# Mutational analysis of a nanobody against a YCII-related domain-containing protein

The target was a YCII-related domain-containing protein from unclassified Gemmatimonadota.

Target sequence: MLYVVLNHYTQPLAAVDAVRAKHLEYLERYAREGVFYAWARRDPPIGGVIVALVPDRATLEAILAQDPYIRAGVARAELVEFHAANVRGALRT

Starting nanobody, numbered sequentially: QLQLVESGGGLVQAGGSMRLSCAASRNIRKYIVGWHRQAPGKQRELVAKILNRLTSYADSVKGRFTISRDNTKNTVYLQMNSLKVEDTAVYYCAAFDLPSGQKYWGQGTQVTVSS

Structure prediction before any mutation:
Amino acid sequence: MLYVVLNHYTQPLAAVDAVRAKHLEYLERYAREGVFYAWARRDPPIGGVIVALVPDRATLEAILAQDPYIRAGVARAELVEFHAANVRGALRT
Amino acid sequence: QLQLVESGGGLVQAGGSMRLSCAASRNIRKYIVGWHRQAPGKQRELVAKILNRLTSYADSVKGRFTISRDNTKNTVYLQMNSLKVEDTAVYYCAAFDLPSGQKYWGQGTQVTVSS
């Protein structure tokens, strides 16, 4: 299952940025294991986006509960599921 | 804590075949399970990994090695064919718990390929 995770910042950018180093480390950990494939801060910087490949929604929710942004209460996640009908490169299932 | 026990290593002639097993102490459905190897004096490298039906291989082993799993036995296998002397290493089973982000390692099993 492919997901786009839309993070919505719920605190001022300065508070989000105080957690950013831990957030990036978390993203890299899951990227090394082939779970997260792309991420970026949105423009304007009201949130972020993560592209994820997981078995199911419940697993993704548990993974996101470990996100330092979520744990620190500086962002909330919105999950957009799509099936992999037109996938290229490393995201092909 | 998840426990991983590797077995099936040993001595084999170049061109031969060997199957490694990684027995897990519990259900492995929500884990990425993989085989890594480390030759003396070298860095540990990923060889193959599996999540459900999704598999991935290092370029050096594609077409020769096959990773598979049996969920009823909580076991992951590495079938190694057309073995080369450069495949000689300690092979480690590793499991990455998707929900918690924790990684668990077995103790390793020696594979020695003689010419």
């Amino acid at each position: 299952m492919l997901y786009v995770v839309l993070n919505h910042y719920t605190q001022p950018l300065a508070a989000v940025d105080a957690v950013r180093a831990k957030h990036l480390e978390y993203l890299e950990r899951y990227a090394r294991e082939g779970v997260f494939y792309a991420w970026a801060r949105r423009d304007p910087p009201i949130g972020g986006v993560i592209v994820a490949l997981v078995p199911d929604r419940a697993t993704l929710e548990a993974i996101l509960a470990q996100d330092p942004y979520i744990r620190a209460g500086v962002a909330r996640a919105e999950l957009v599921e799509f099936h992999a009908a037109n996938v290229r490169g490393a995201l092909r299932t | 804590q998840l426990q991983l026990v590797e077995s099936g290593g040993g001595l084999v002639q170049a061109g031969g075949s060997m199957r490694l097993s990684c027995a897990a102490s519990r259900n492995i459905r929500k884990y990425i399970v993989g085989w890594h190897r480390q030759a003396p004096g070298k860095q540990r490298e990923l060889v193959a990994k599996i999540l459900n039906r999704l598999t991935s291989y290092a370029d050096s082993v594609k077409g020769r090695f096959t990773i598979s799993r049996d969920n009823t036995k909580n076991t992951v296998y590495l079938q190694m064919n057309s073995l080369k002397v450069e495949d000689t290493a300690v092979y480690y089973c590793a499991a990455f718990d998707l929900p918690s982000g924790q990684k668990y390692w077995g103790q390793g099993t020696q594979v020695t390929v003689s010419s």

All structures and binding effects described here were computed rather than measured.

## 1. S100F/G101E

Under S100F/G101E, predicted binding was worse than for the starting nanobody, which remained the working design. In CDR3, S100 had grazed target Y30, and the G101 backbone had hydrogen-bonded to it. The variant could not be placed reliably. Larger side chains may have disturbed this close approach, although neither mutation was tested alone.

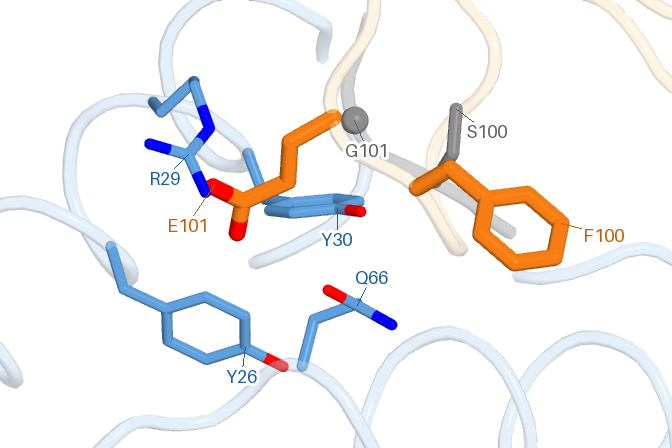
S100F/G101E overlaid on the earlier pose near target Y26, R29, Y30 and Q66, with old side chains gray, new ones orange and target residues blue. Throughout, dashed lines are the polar contacts of just the one model drawn; the description keeps to bonds found in a majority of the models.

## 2. I32T

Following I32T, the complex showed impaired predicted binding, and the variant was set aside. I32 in CDR1 had rested against target E33. Threonine is smaller and more polar, but without a dependable model of the complex, the cause of the decline remained unclear.

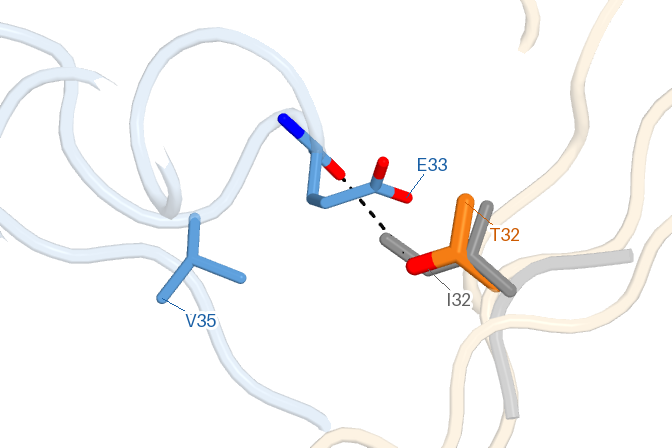
I32T beside target E33 and V35.

## 3. I32V/K103R

Once I32V/K103R was introduced, the nanobody was predicted to bind about as tightly as before, and neither mutation was kept. The shorter V32 only brushed target E33, while R103 in CDR3 preserved the lysine's salt bridge to that residue. Binder K49 gained a hydrogen bond to the backbone of target R32, possibly offsetting the reduced packing.

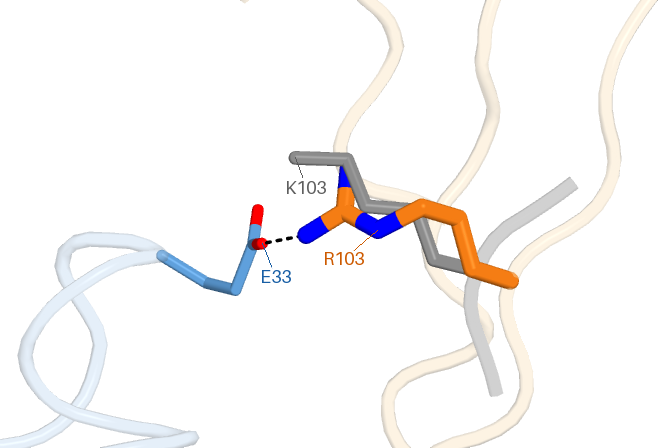
K103R beside target E33.

## 4. P99F

P99F likely made the nanobody a looser binder than the working design, according to the prediction, and was dropped. P99 in CDR3 had lain against target helix residue A62; no convincing binding mode emerged with phenylalanine. Either the added bulk or the loss of proline's backbone restraint could have been responsible.

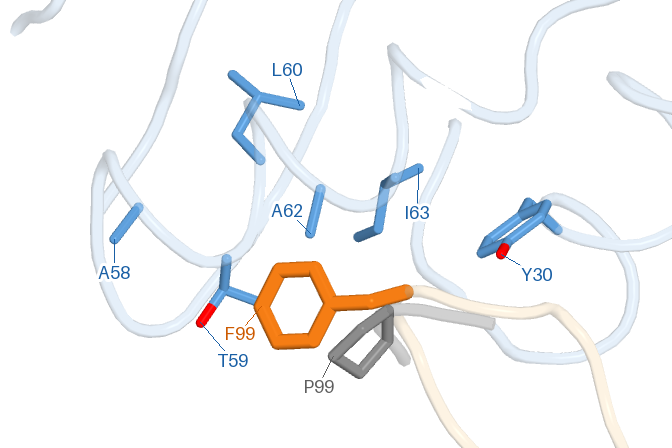
P99F overlaid on the earlier pose near target Y30, T59, A62 and I63.

## 5. F96N/L98V/P99D

Under F96N/L98V/P99D, computed binding was worse, so the working design stood. Binder F96 had packed against target R29, Y30 and E33, and P99 against A62. Between them, L98 had contacted target P55, T59 and I63 and made a backbone hydrogen bond to Y30. The variant had no well-defined placement, plausibly because CDR3 had lost so much nonpolar surface.

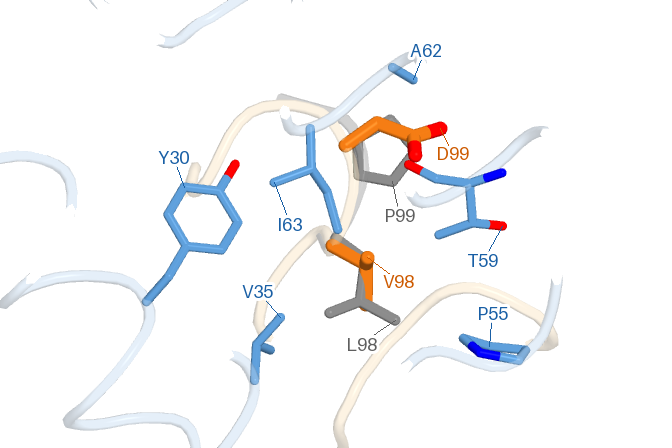
L98V/P99D overlaid on the earlier pose near target Y30, P55, T59, A62 and I63.

## 6. I32L/L98I/S100M

Following I32L/L98I/S100M, modelled binding was impaired, and the variant was discarded. Its position was too uncertain to show whether the contacts of I32 with target E33, L98 with target P55, T59 and I63, or S100 with target Y30 survived. Exchanging leucine and isoleucine preserves hydrophobicity but moves the branch point, so shape may have mattered, as may the longer methionine.

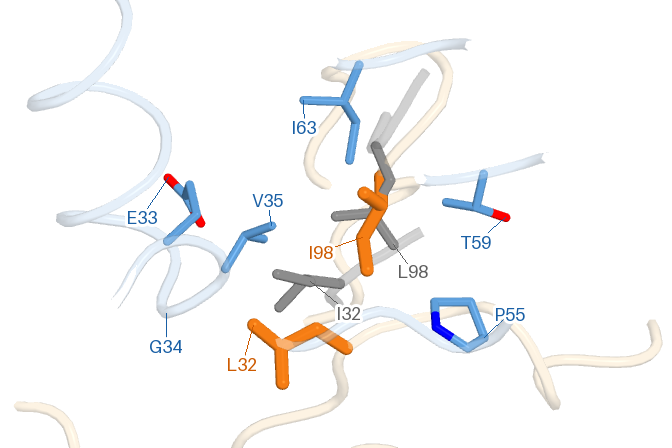
I32L/L98I among target E33, V35, P55, T59 and I63.

## 7. R29D/K30D/L54R

Once R29D/K30D/L54R was introduced, the nanobody became a weaker predicted binder, and the working design was retained. In CDR1, R29 had lacked a steady contact and K30 had grazed target T59; in CDR2, L54 had packed against target L53 and T93. No reliable complex was obtained. The new aspartates might have been repelled by target D56, but their effect was not isolated.

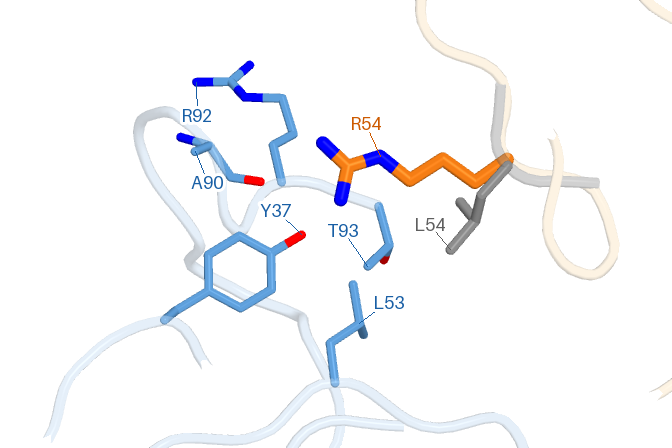
L54R overlaid on the earlier pose near target Y37, L53, R92 and T93.

## 8. K30N/L98F/G101M

K30N/L98F/G101M was predicted to loosen binding relative to the working design and was not adopted. K30 had only skimmed target T59, whereas L98 had nestled among target P55, T59 and I63 and, like G101, bonded through its backbone to target Y30. The variant could not be positioned with confidence, perhaps because phenylalanine and methionine crowded this region.

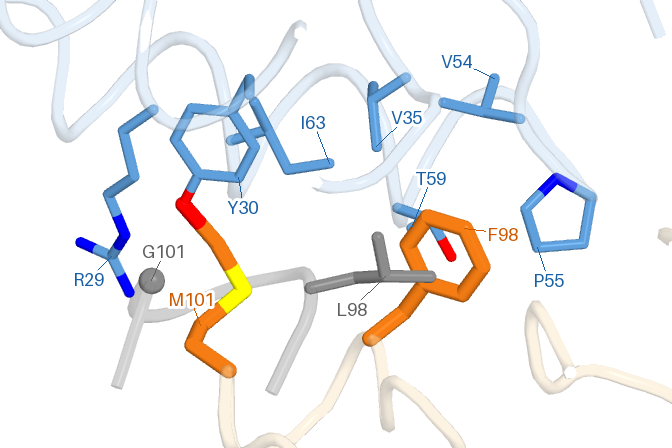
L98F/G101M among target R29, Y30, V35, P55, T59 and I63.

## 9. F96I

Under F96I, predicted binding was worse, and phenylalanine was kept. Its ring had covered R29, Y30 and E33 on a target helix, whereas isoleucine gave no trustworthy arrangement. This single mutation suggested that hydrophobicity alone was insufficient and that the site suited a broad aromatic face.

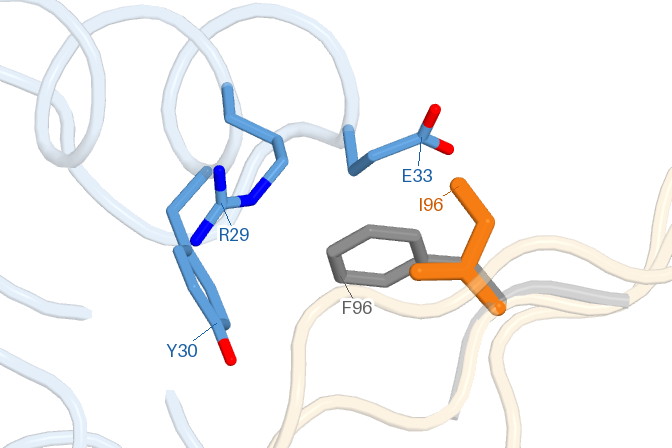
F96I overlaid on the earlier pose beside target R29, Y30 and E33.

## 10. L54R

Following L54R, the complex showed improved predicted binding, and this variant became the working design. Arginine kept leucine's packing against target strand residue L53 but lost that against T93, so the contacts did not explain the gain. The result suggested that the CDR1 aspartates had been the liability in variant 7.

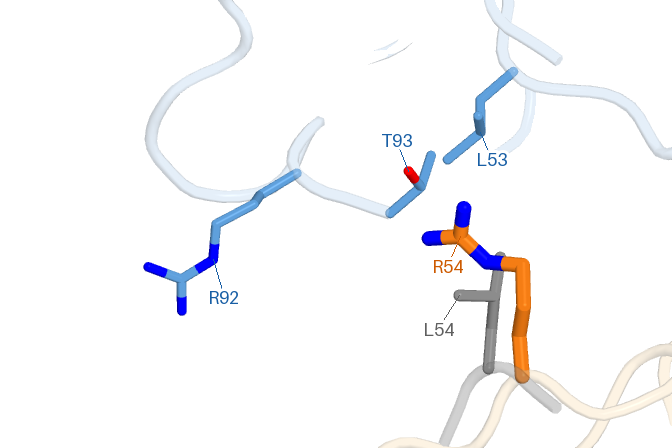
L54R beside target L53, R92 and T93.

## 11. I32T/N52E/S56Y

Once I32T/N52E/S56Y was introduced, the nanobody became a tighter predicted binder, and all three mutations were carried forward. T32 still packed against target E33 and added a hydrogen bond to its backbone, which isoleucine's side chain cannot form. In CDR2, the longer E52 leaned on target P55, which N52 had only brushed, while position 56 still had no steady contact.

Nearby contacts also shifted. Binder R54 gained hydrogen bonds to target Y37 and the G34 backbone, and binder K49 moved its hydrogen bond from the backbone of target E33 to that of R32. Binder L51 and P99 lost their packing against target P55 and A62, respectively. Because I32T alone had been unfavorable in the starting nanobody, any benefit from threonine probably depended on its surroundings.

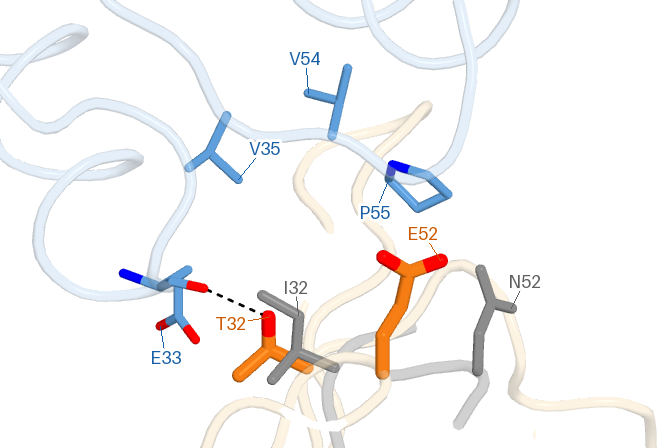
I32T/N52E beside target E33, V35, V54 and P55.

## 12. R54D

R54D likely made the nanobody a far looser binder than the working design, as computed, and was rejected. Aspartate retained the hydrogen bond to target Y37 and the packing against L53 but lost the bond to the G34 backbone. That modest difference hardly explained so large a decline; the reversed charge and shorter reach may also have mattered.

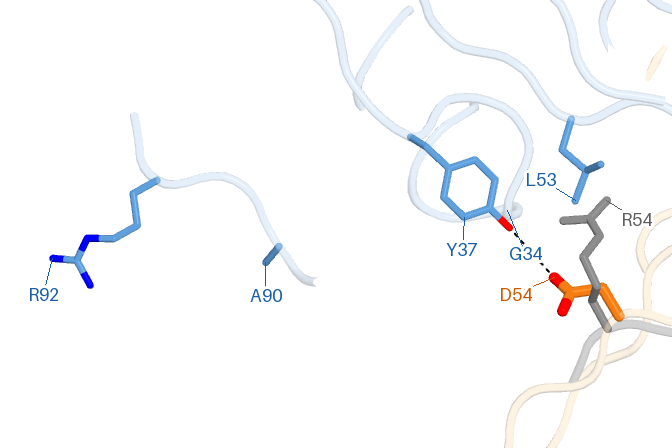
R54D among target G34, Y37, L53 and R92.

## 13. E52T/S100T

Under E52T/S100T, predicted binding was essentially unaffected, and the working design stayed. T52 still packed against target P55, and T100, like serine, lightly touched target Y30 and Q66. Binder L51 gained packing against target V35 and P55, as did binder P99 against A62. This may have compensated for R54 losing its hydrogen bonds to target G34 and Y37, which appeared dispensable here.

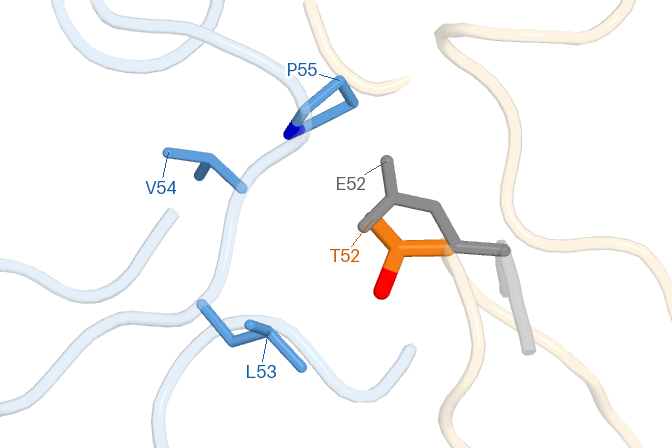
E52T beside target L53, V54 and P55.

## 14. K103R

Following K103R, the complex showed roughly unchanged modelled binding, and lysine was retained. Both side chains formed a salt bridge with target E33, suggesting, as in variant 3, that either positive residue sufficed. A backbone hydrogen bond from binder G101 to target R29 disappeared without evident cost.

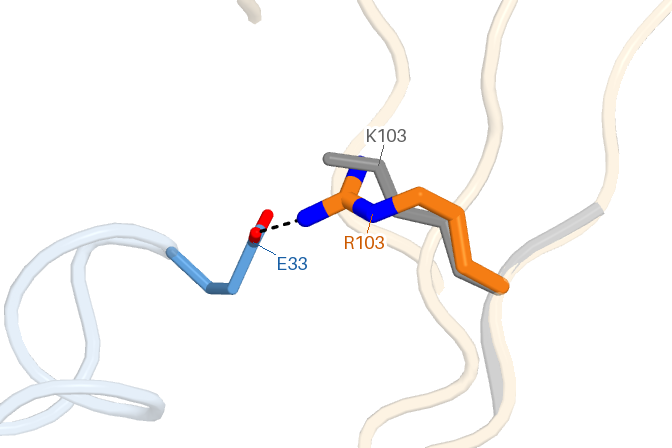
K103R next to target E33.

## 15. I28L/K30L

Once I28L/K30L was introduced, the nanobody was predicted to bind more tightly, and both CDR1 mutations entered the working design. K30 had by then formed a salt bridge with target D56; L30 instead packed against the adjacent P55. Covering a proline ring can be worth more than an exposed ion pair, which competes with water. Position 28 made no steady contact before or after, but an indirect contribution could not be excluded.

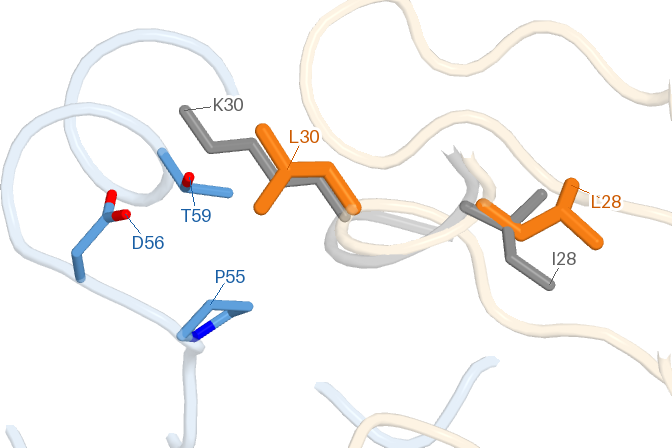
I28L/K30L with target P55, D56 and T59.

## 16. E52N/R54L/S100A

E52N/R54L/S100A was expected to make the nanobody a far looser binder than the working design and was not kept. N52 still packed against target P55, and A100 still grazed target Y30 and Q66. L54 contacted target L53 and T93 but lacked arginine's hydrogen bonds to Y37 and the G34 and L53 backbones. Binder L98 lost contact with target V35, and G101 its bond to target R29, although binder L30 gained packing against T59. Given variants 10 and 12, removal of the arginine was the likeliest cause.

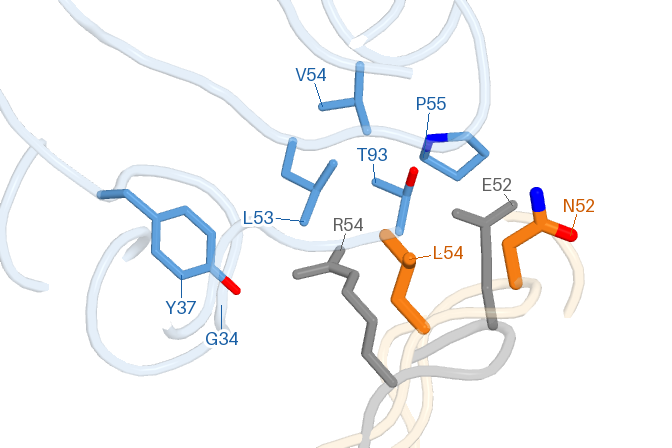
E52N/R54L among target G34, Y37, L53, P55 and T93.

## Final design and target preferences

The best design was variant 15, carrying I28L/K30L/I32T/N52E/L54R/S56Y. Its predicted binding was far better than that of the starting nanobody, and its interface was modelled with moderate confidence.

Final sequence: QLQLVESGGGLVQAGGSMRLSCAASRNLRLYTVGWHRQAPGKQRELVAKILERRTYYADSVKGRFTISRDNTKNTVYLQMNSLKVEDTAVYYCAAFDLPSGQKYWGQGTQVTVSS

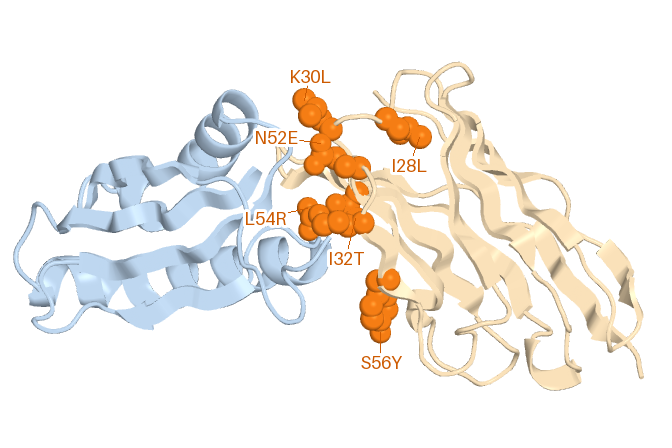
The final complex, with the target pale blue, the binder pale orange and side chains differing from the start as orange spheres.

The predictions favored a nonpolar CDR3 core: aromatic F96 against target R29, Y30 and E33, and L98 among target V35, P55, T59 and I63. P99 and G101 were best left intact, with the L98 and G101 backbones bonding to target Y30. Target E33 accepted lysine or arginine at binder position 103 and, alongside the CDR2 mutations, threonine at 32. Binder K49 bonded to the target R32 backbone.

The clearest gain came from arginine at binder position 54, which ultimately reached target G34, Y37 and L53. Around target P55, the predictions favored leucine at binder position 30, introduced with L28, and accepted glutamate or threonine at 52, while binder R29 paired with target D56. They disfavored aspartate or leucine at 54, aspartates at 29 and 30 together, and every tested variant that altered F96, L98, P99 or G101.